Side-chain choices in an antibody Fv designed against a SUI1 domain

The target was a SUI1 domain-containing protein from amniotes, a member of the family that includes translation initiation factor eIF1. The site combined acidic loops with the nonpolar side chains of neighboring helices.

Target sequence: MSAIQNLHSFDPFADASKGDELLPGGAEDYIHIRIQQRNGRKTLTTVQGIADDYDKKKLVKAFKKKFACNGTVIEHPEYGEVIQLQGDQRKNICQFLIEIGLAKDDQLKVHGF

Starting Fv: VH: QVQLQESGPGLVKPSETLSLTCTVSGFLIDVISWHWVRQAPGKGLEWLGVIDYDEDTEYNTPFTSRLTISVDTSKNQFSLKLSSVTAADTAVYYCARRQYRALDHWGQGTLVTVSS VL: EIVLTQSPDFQSVTPKEKVTITCRASQSVSNYLHWYQQKPDQSPKLLIKHASQSMSGIPSRFSGSGSGTDFTLTINSLEAEDAATYYCQQSLGLSTTFGQGTKLEIK

The predicted pose of the binder on its target:
């Protein structure tokens, strides 16, 4: 299975002026899953765009238990609540979100690698 | 995969309390909000109320004095109690999940008949 | 309370024709207007959310448009299986309302 189509290095906290942020959509039920690694530091995975319908703090508790990792909800000035997980959790997050019916495969946009 | 299933008595006597449970499988019940909707025979959809992830409720105005929605996280269930029923409360009752502000998953519905 | 009024209440239609159903809100609901299809003895099925966003697996002949107070569901070339009752729903807040429904039958 090829879950990741692009080997693109991307700063998950980049503002709207960064590369693949195109015009709006407005149709934003995409969930963006990004990885961040700086200067040899440990990898972080961010999950952006989970619907406002969700309690993201409780979701993070479930992720931490399922993936045996640390995690938190952070507040981003532009994107609102973003989930941050320790390690490269991109595959784990995609599998879990699909399994529980929170997202479908075509809603998940995985960045970086 | 998420599944919702309504359960409860199909027959309730007038003036008694209608009690239904929605069992949620394959999903985390306490991270999102859940709705009850009903449909009287031959009629349209009528929203009853919602319980959110903090267990706060909102009810459709005609039902505020008679309706209680609650959640039992240990059983992954949420429930509806409608008191003082009459024949007008005969309907198919649906539970549903709210995602992206829409009701994207529905139970299959259960008919409740209010009759002597 | 936000009232949704659908038009028409009932329409008998010929296969392959274009069908238009409207939903008017008593006040602006932005784009938080959704369309459902309900066939006899079945649960409602979400077709379109946020006025114009088709759900996965919905035939391309279904489309939605509008914003604010005036919304339209269009079926471009009706199929026999599209005979059903259609509802609009607003979800500006957690409290929600449905339109009264539009029943489509095949001639």
């Amino acid at each position: 299975m090829s879950a990741i189509q692009n080997l693109h290095s991307f700063d998950p906290f980049a503002d709207a002026s960064k590369g693949d942020e195109l015009l709006p959509g407005g149709a934003e039920d995409y969930i963006h899953i990004r990885i961040q690694q700086r200067n040899g530091r440990k990898t972080l995975t961010t999950v952006q765009g989970i619907a406002d319908d969700y309690d993201k703090k409780k979701l993070v508790k479930a992720f931490k238990k399922k993936f045996a990792c640390n995690g938190t909800v952070i507040e981003h000035p532009e994107y609102g609540e973003v989930i941050q997980l320790q390690g490269d959790q991109r595959k784990n997050i995609c599998q879990f979100l699909i399994e529980i019916g929170l997202a479908k495969d075509d809603q998940l946009k995985v960045h970086g690698f | 995969q998420v599944q919702l299933q309504e359960s409860g008595p199909g027959l309730v006597k007038p003036s008694e309390t209608l009690s239904l449970t929605c069992t949620v499988s394959g999903f985390l019940i306490d991270v999102i909000s859940w709705h009850w909707v009903r449909q009287a025979p031959g009629k349209g959809l009528e929203w009853l109320g919602v319980i959110d992830y903090d267990e706060d409720t909102e009810y459709n105005t005609p039902f505020t004095s008679r309706l209680t929605i609650s959640v039992d996280t240990s059983k992954n269930q949420f429930s509806l109690k409608l008191s003082s029923v009459t024949a007008a409360d005969t309907a198919v009752y649906y539970c549903a999940r709210r995602q992206y502000r829409a009701l994207d998953h529905w139970g299959q519905g259960t008919l409740v008949t209010v009759s002597s | 309370e936000i009232v949704l009024t659908q038009s028409p209440d009932f329409q008998s239609v010929t296969p392959k024709e274009k069908v238009t159903i409207t939903c008017r809100a008593s006040q602006s609901v932005s784009n938080y207007l959704h369309w459902y299809q309900q066939k006899p003895d079945q649960s409602p099925k979400l077709l379109i959310k946020h006025a114009s966003q088709s759900m996965s697996g919905i035939p391309s002949r279904f489309s939605g448009s509008g914003s604010g107070t005036d919304f339209t569901l269009t079926i471009n070339s009706l199929e026999a299986e599209d005979a059903a009752t259609y509802y609009c729903q607003q979800s500006l807040g957690l409290s929600t309302t449905f339109g009264q429904g539009t029943k489509l039958e095949i001639k």

HC and LC mark the binder's heavy and light chains, and residues without either label belong to the target. Numbering is sequential along each chain. All structures and outcomes here were predicted in silico rather than measured, with binding judged by a model's scoring of the interface.

Initially, the first HC CDR loop lay against Y54, K58, L59, I100 and L102, while the third reached the acidic stretch around D53. This design served as the first running best.

Trial 1 made HC R97Y in CDR-H3, where the arginine hydrogen-bonded to the backbone of G101. The variant ranked far lower and could not be placed reliably on the target. A rigid ring was probably a poor substitute for a long, flexible hydrogen-bond donor.

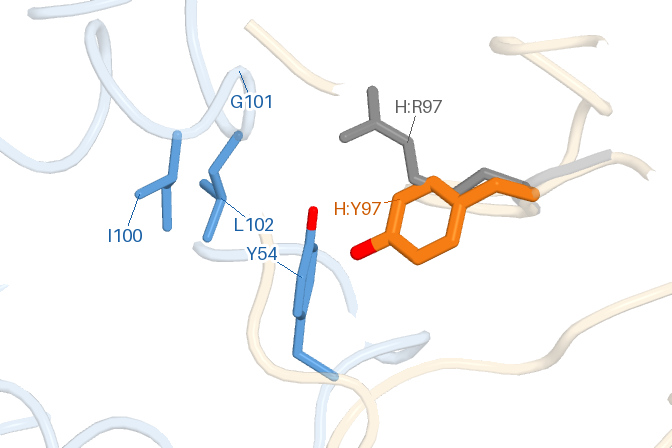
HC R97Y is laid onto the earlier pose, with the old side chain gray, the new one orange, and target Y54, I100, G101 and L102 blue. Each close-up shows one of several predicted models, with close polar atoms joined by dashes; the text counts only contacts that most of the models share.

In trial 2, HC V31H replaced a CDR-H1 valine that touched Y54, K58 and L59 and shared a main-chain hydrogen bond with D55. The mutation was predicted to be deleterious. Histidine kept only Y54 and L59, although HC R101 gained a salt bridge to D52. The polar ring likely suited this largely nonpolar patch less well.

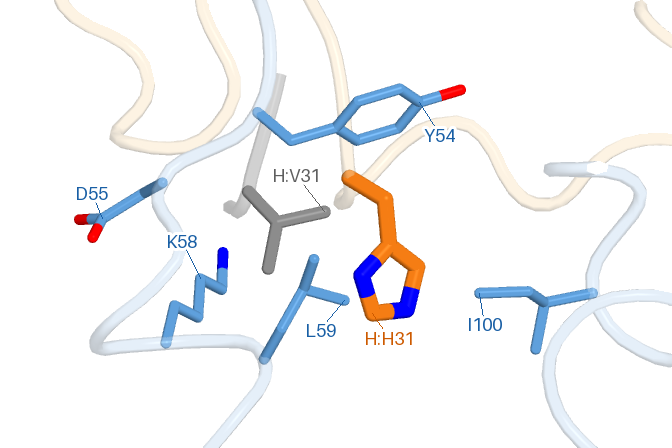
HC V31H is shown with target Y54, D55, K58 and L59.

Trial 3 tested HC G26V, at a CDR-H1 glycine that grazed E99 and I100. It was predicted to be neutral and was not kept. Valine rested against I100, apparently adding too little to matter.

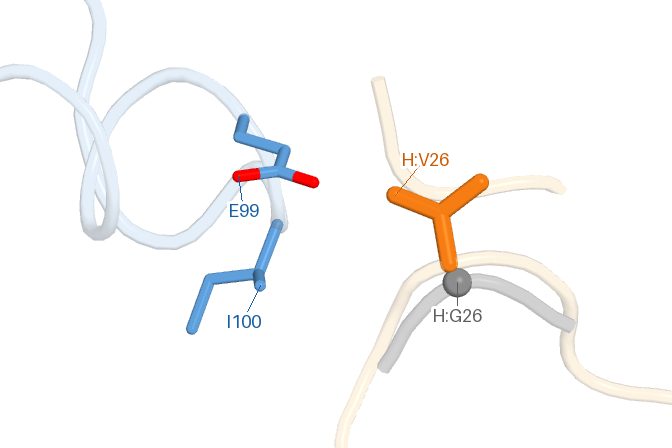
HC G26V appears beside target E99 and I100.

Trial 4 introduced HC V31W, again replacing the valine that met Y54, K58, L59 and the D55 backbone. This design ranked higher and became the running best. Tryptophan gave up the D55 bond but kept the packing and extended it to A62, F96 and I100, suggesting that the broad indole filled a hydrophobic recess between the helices.

Its neighbors adjusted too. HC L28 took over I100 from HC F27 and added a main-chain hydrogen bond there, HC R101 paired with D52, and HC Y53 lost its contacts with Y54 and K58.

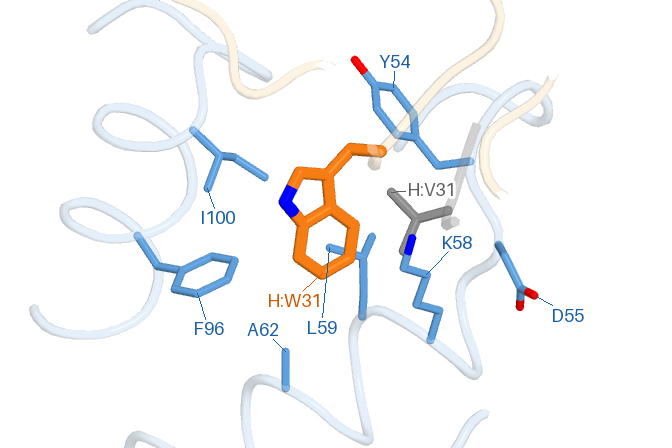
HC V31W is drawn among target Y54, K58, L59, A62, F96 and I100.

In trial 5, HC R101Y replaced the CDR-H3 arginine that lay against D52 in a salt bridge and bonded to D53 through its backbone. The result was far inferior by the score, with no dependable binding geometry. Removing a positive charge from beside this acidic loop was the likely cause.

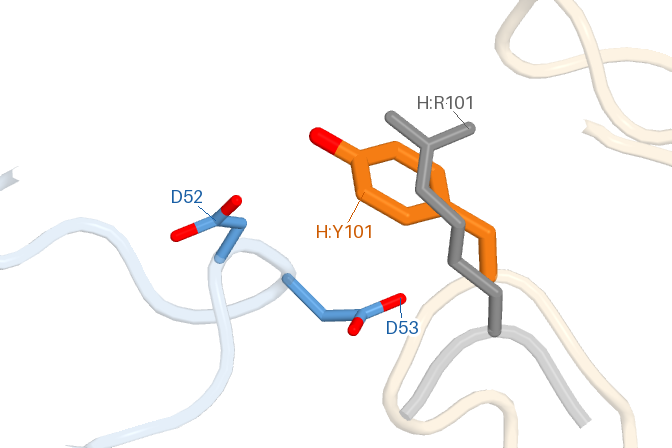
HC R101Y is shown with target D52 and D53.

Trial 6, HC Y53F, removed the hydroxyl from a CDR-H2 tyrosine resting on D55. It ranked worse. Phenylalanine still met D55, and HC Y100 gained a hydrogen bond to the D29 backbone, so the contacts did not explain the decline.

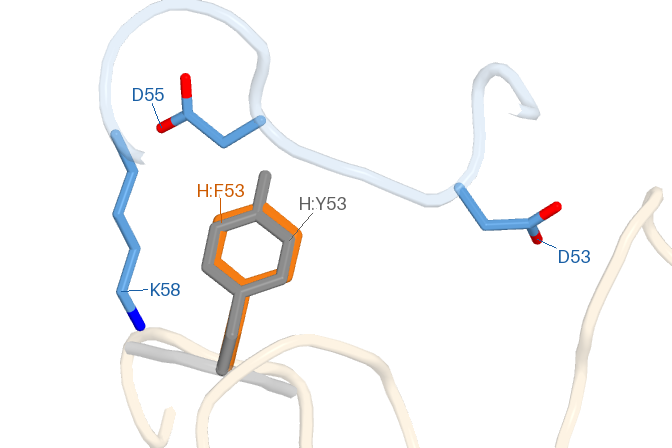
HC Y53F appears with target D53, D55 and K58.

Trial 7 made HC R98G in CDR-H3, where the arginine formed a salt bridge with D53. The mutation was predicted to be strongly deleterious, and the complex could not be modelled with confidence. Loss of the charge pair probably mattered, and glycine may also have loosened the loop.

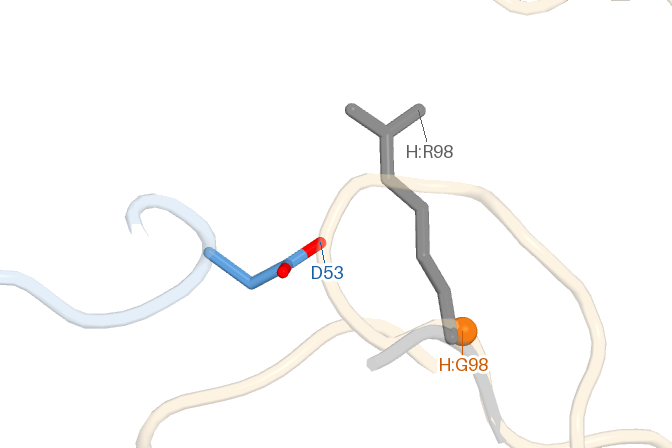
HC R98G is superimposed on the earlier pose near target D53.

Trial 8 exchanged the same partner of D53 for a branched hydrophobe, HC R98I. This ranked far below the running best. Isoleucine only brushed D53, implying that nonpolar bulk could not stand in for the salt bridge.

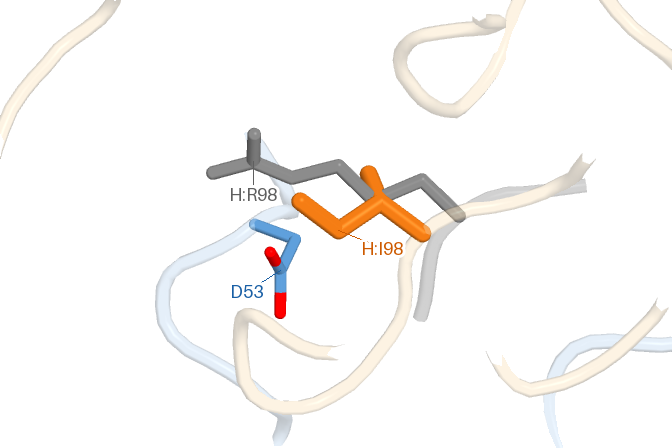
HC R98I is drawn beside target D53.

In trial 9, HC I32M altered a CDR-H1 residue nestled against D53 and Y54. The design ranked far worse, and its placement on the target was uncertain. Since both side chains are nonpolar and similar in size, isoleucine's compact, branched shape was probably what counted.

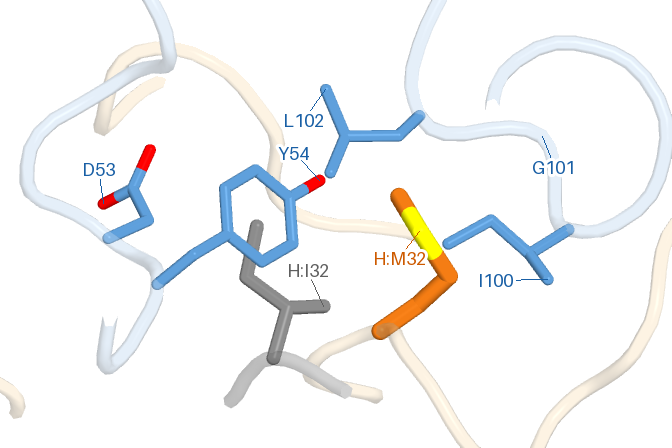
HC I32M is shown with target D53, Y54 and I100 through L102.

Trial 10 tested HC E58T, at a CDR-H2 position with no persistent target contact. The ranking was essentially unchanged, and the mutation was left behind. Threonine did not engage the target either, which likely explained the indifference.

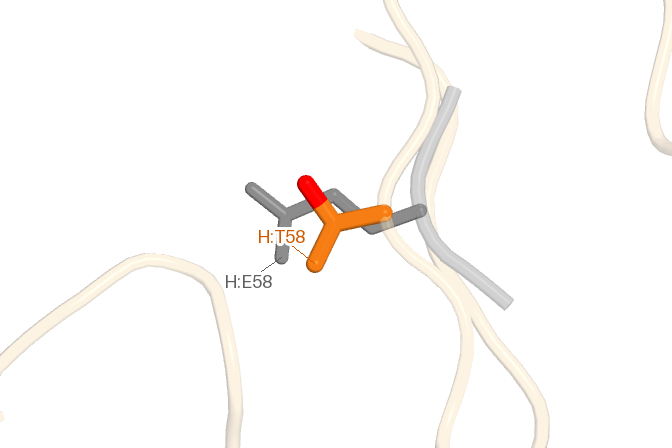
HC E58T appears with no target residue near enough to draw.

Trial 11, HC R98K, put lysine in place of the arginine paired with D53. It was inferior by the score. Lysine made only glancing contact with the aspartate. The penalty was milder than for glycine or isoleucine, suggesting that charge helped but that the salt bridge needed arginine's reach and flat guanidinium group.

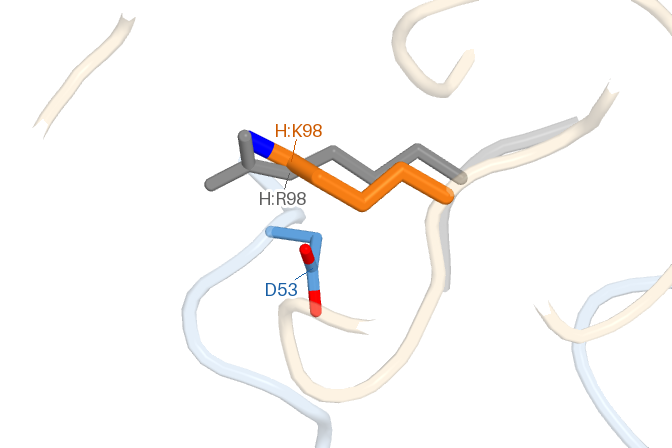
HC R98K is shown next to target D53.

In trial 12, HC W31K replaced the tryptophan lying among Y54, K58, L59, A62, F96 and I100. The variant ranked far lower, and no trustworthy arrangement of the complex emerged. A slender, charged side chain presumably fitted poorly in a hydrophobic recess bordered by K58.

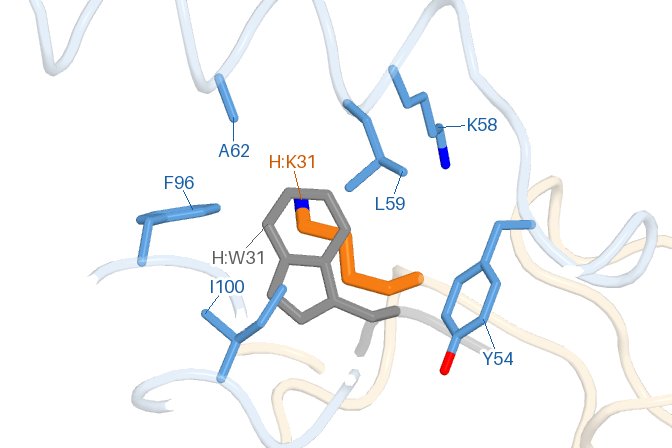
HC W31K is drawn with target Y54, K58, L59, A62, F96 and I100.

Trial 13 made HC R97Q, at an arginine that only skimmed G101 in the running best. The change was predicted to be deleterious. Glutamine had no lasting contact with the target. Shorter reach or lost charge may have contributed, though so faint an original contact explained little.

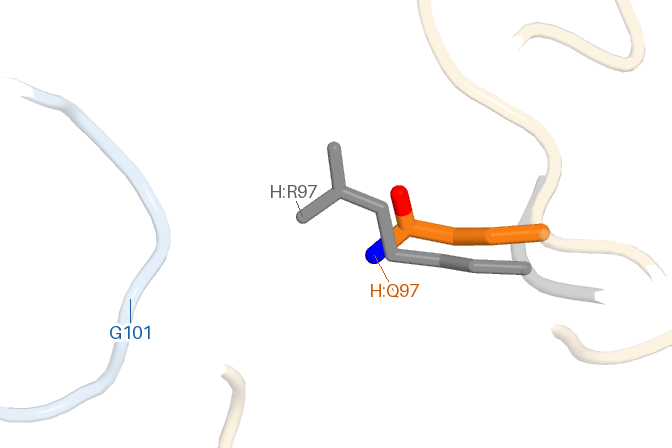
HC R97Q appears near target G101.

Trial 14, HC Q99G, removed a CDR-H3 side chain that both leaned on Y54 and hydrogen-bonded to it. The design ranked lower. Glycine was left with a marginal touch on D53, and losing the hold on Y54 was the probable cost.

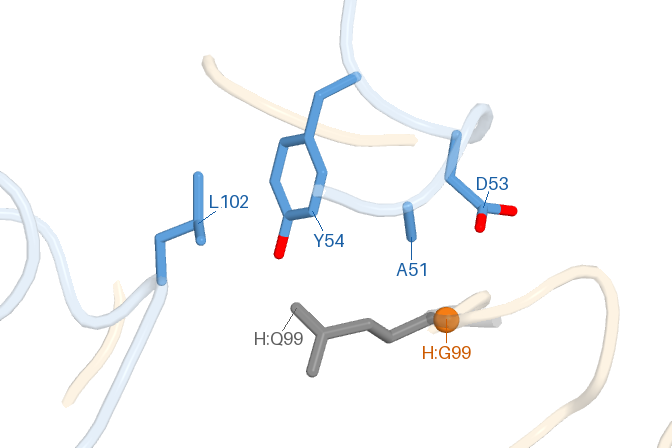
HC Q99G is shown with target A51, D53, Y54 and L102.

In trial 15, HC F27S replaced a CDR-H1 phenylalanine in contact with Y54, G101 and L102. The variant was superior by the score and became the running best, carrying HC W31 with it. Serine scarcely reached I100 and G101, but HC R97 and HC Q99 regained hydrogen bonds to the backbones of G101 and L102, respectively. HC D54 also no longer sat close to the like-charged D55. The benefit therefore seemed indirect, with removal of the ring letting neighboring loops settle.

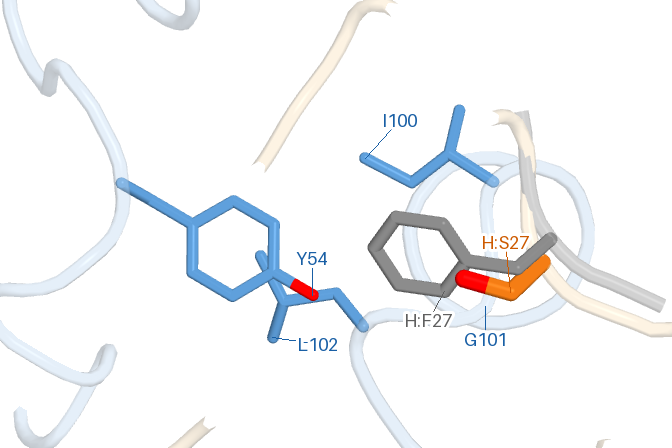
HC F27S is drawn beside target Y54, I100, G101 and L102.

Trial 16 tested HC Y100K in CDR-H3, where tyrosine lay against D29 and A51 and bonded to D53 through its backbone. It ranked far worse. Lysine kept the A51 and D53 contacts and added a hydrogen bond to the G49 backbone, but lost D29. Even near acidic residues, the ring's packing appeared to be worth more than a positive charge.

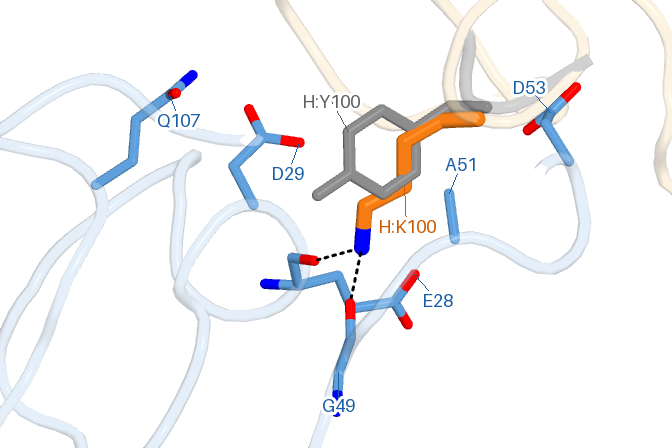
HC Y100K appears with target D29, G49, A51 and D53.

Trial 17 introduced HC W31I, at the tryptophan spanning Y54, K58, L59, A62, F96 and I100. The mutation was predicted to be strongly deleterious. Isoleucine retained only Y54 and K58, while restoring the main-chain bond to D55. HC V2 and HC G26 picked up G101 and HC Y53 regained K58, but HC L28 lost its hydrogen bond to I100. These scattered gains apparently could not make up for leaving the recess unfilled.

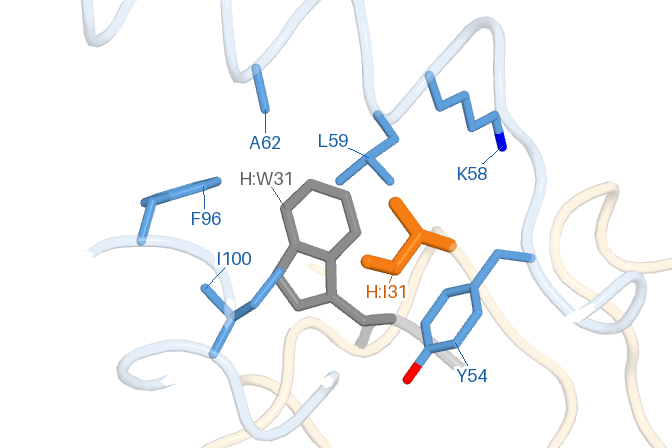
HC W31I is shown among target Y54, K58, L59, A62, F96 and I100.

The best design overall was that of trial 15, carrying HC F27S/V31W. It ranked far higher than the start, and its interface was predicted with moderate confidence.

Final Fv: VH: QVQLQESGPGLVKPSETLSLTCTVSGSLIDWISWHWVRQAPGKGLEWLGVIDYDEDTEYNTPFTSRLTISVDTSKNQFSLKLSSVTAADTAVYYCARRQYRALDHWGQGTLVTVSS VL: EIVLTQSPDFQSVTPKEKVTITCRASQSVSNYLHWYQQKPDQSPKLLIKHASQSMSGIPSRFSGSGSGTDFTLTINSLEAEDAATYYCQQSLGLSTTFGQGTKLEIK

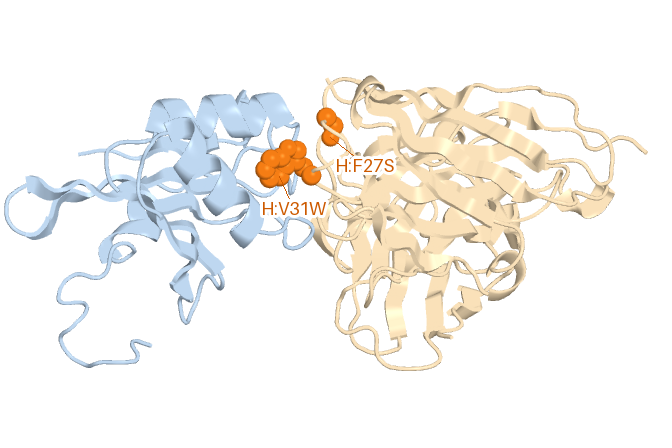
The final complex has the target in pale blue and the binder in pale orange, with the HC F27S/V31W side chains as orange spheres.

Against this target, the predictions favored a large aromatic at HC 31, where tryptophan reached from Y54 across to F96 and I100. At the acidic loop they favored arginines, HC R98 for D53 and HC R101 for D52. Around these, they preferred branched HC I32 and hydrogen-bonding HC Q99 against Y54, aromatic HC Y100 against D29 and A51, and tyrosine at HC 53 beside D55. A small serine at HC 27 went with HC R97 and HC Q99 bonding to the target backbone. LC K49 supplied a salt bridge to D29, though its importance went untested.

The predictions argued against smaller or charged residues at HC 31, against replacing the CDR-H3 arginines, and against trading the HC Y100 ring for a charge. Even the conservative mutations HC I32M, HC Y53F and HC R98K were disfavored, so a side chain's exact shape and polar groups appeared to matter along with its chemical class.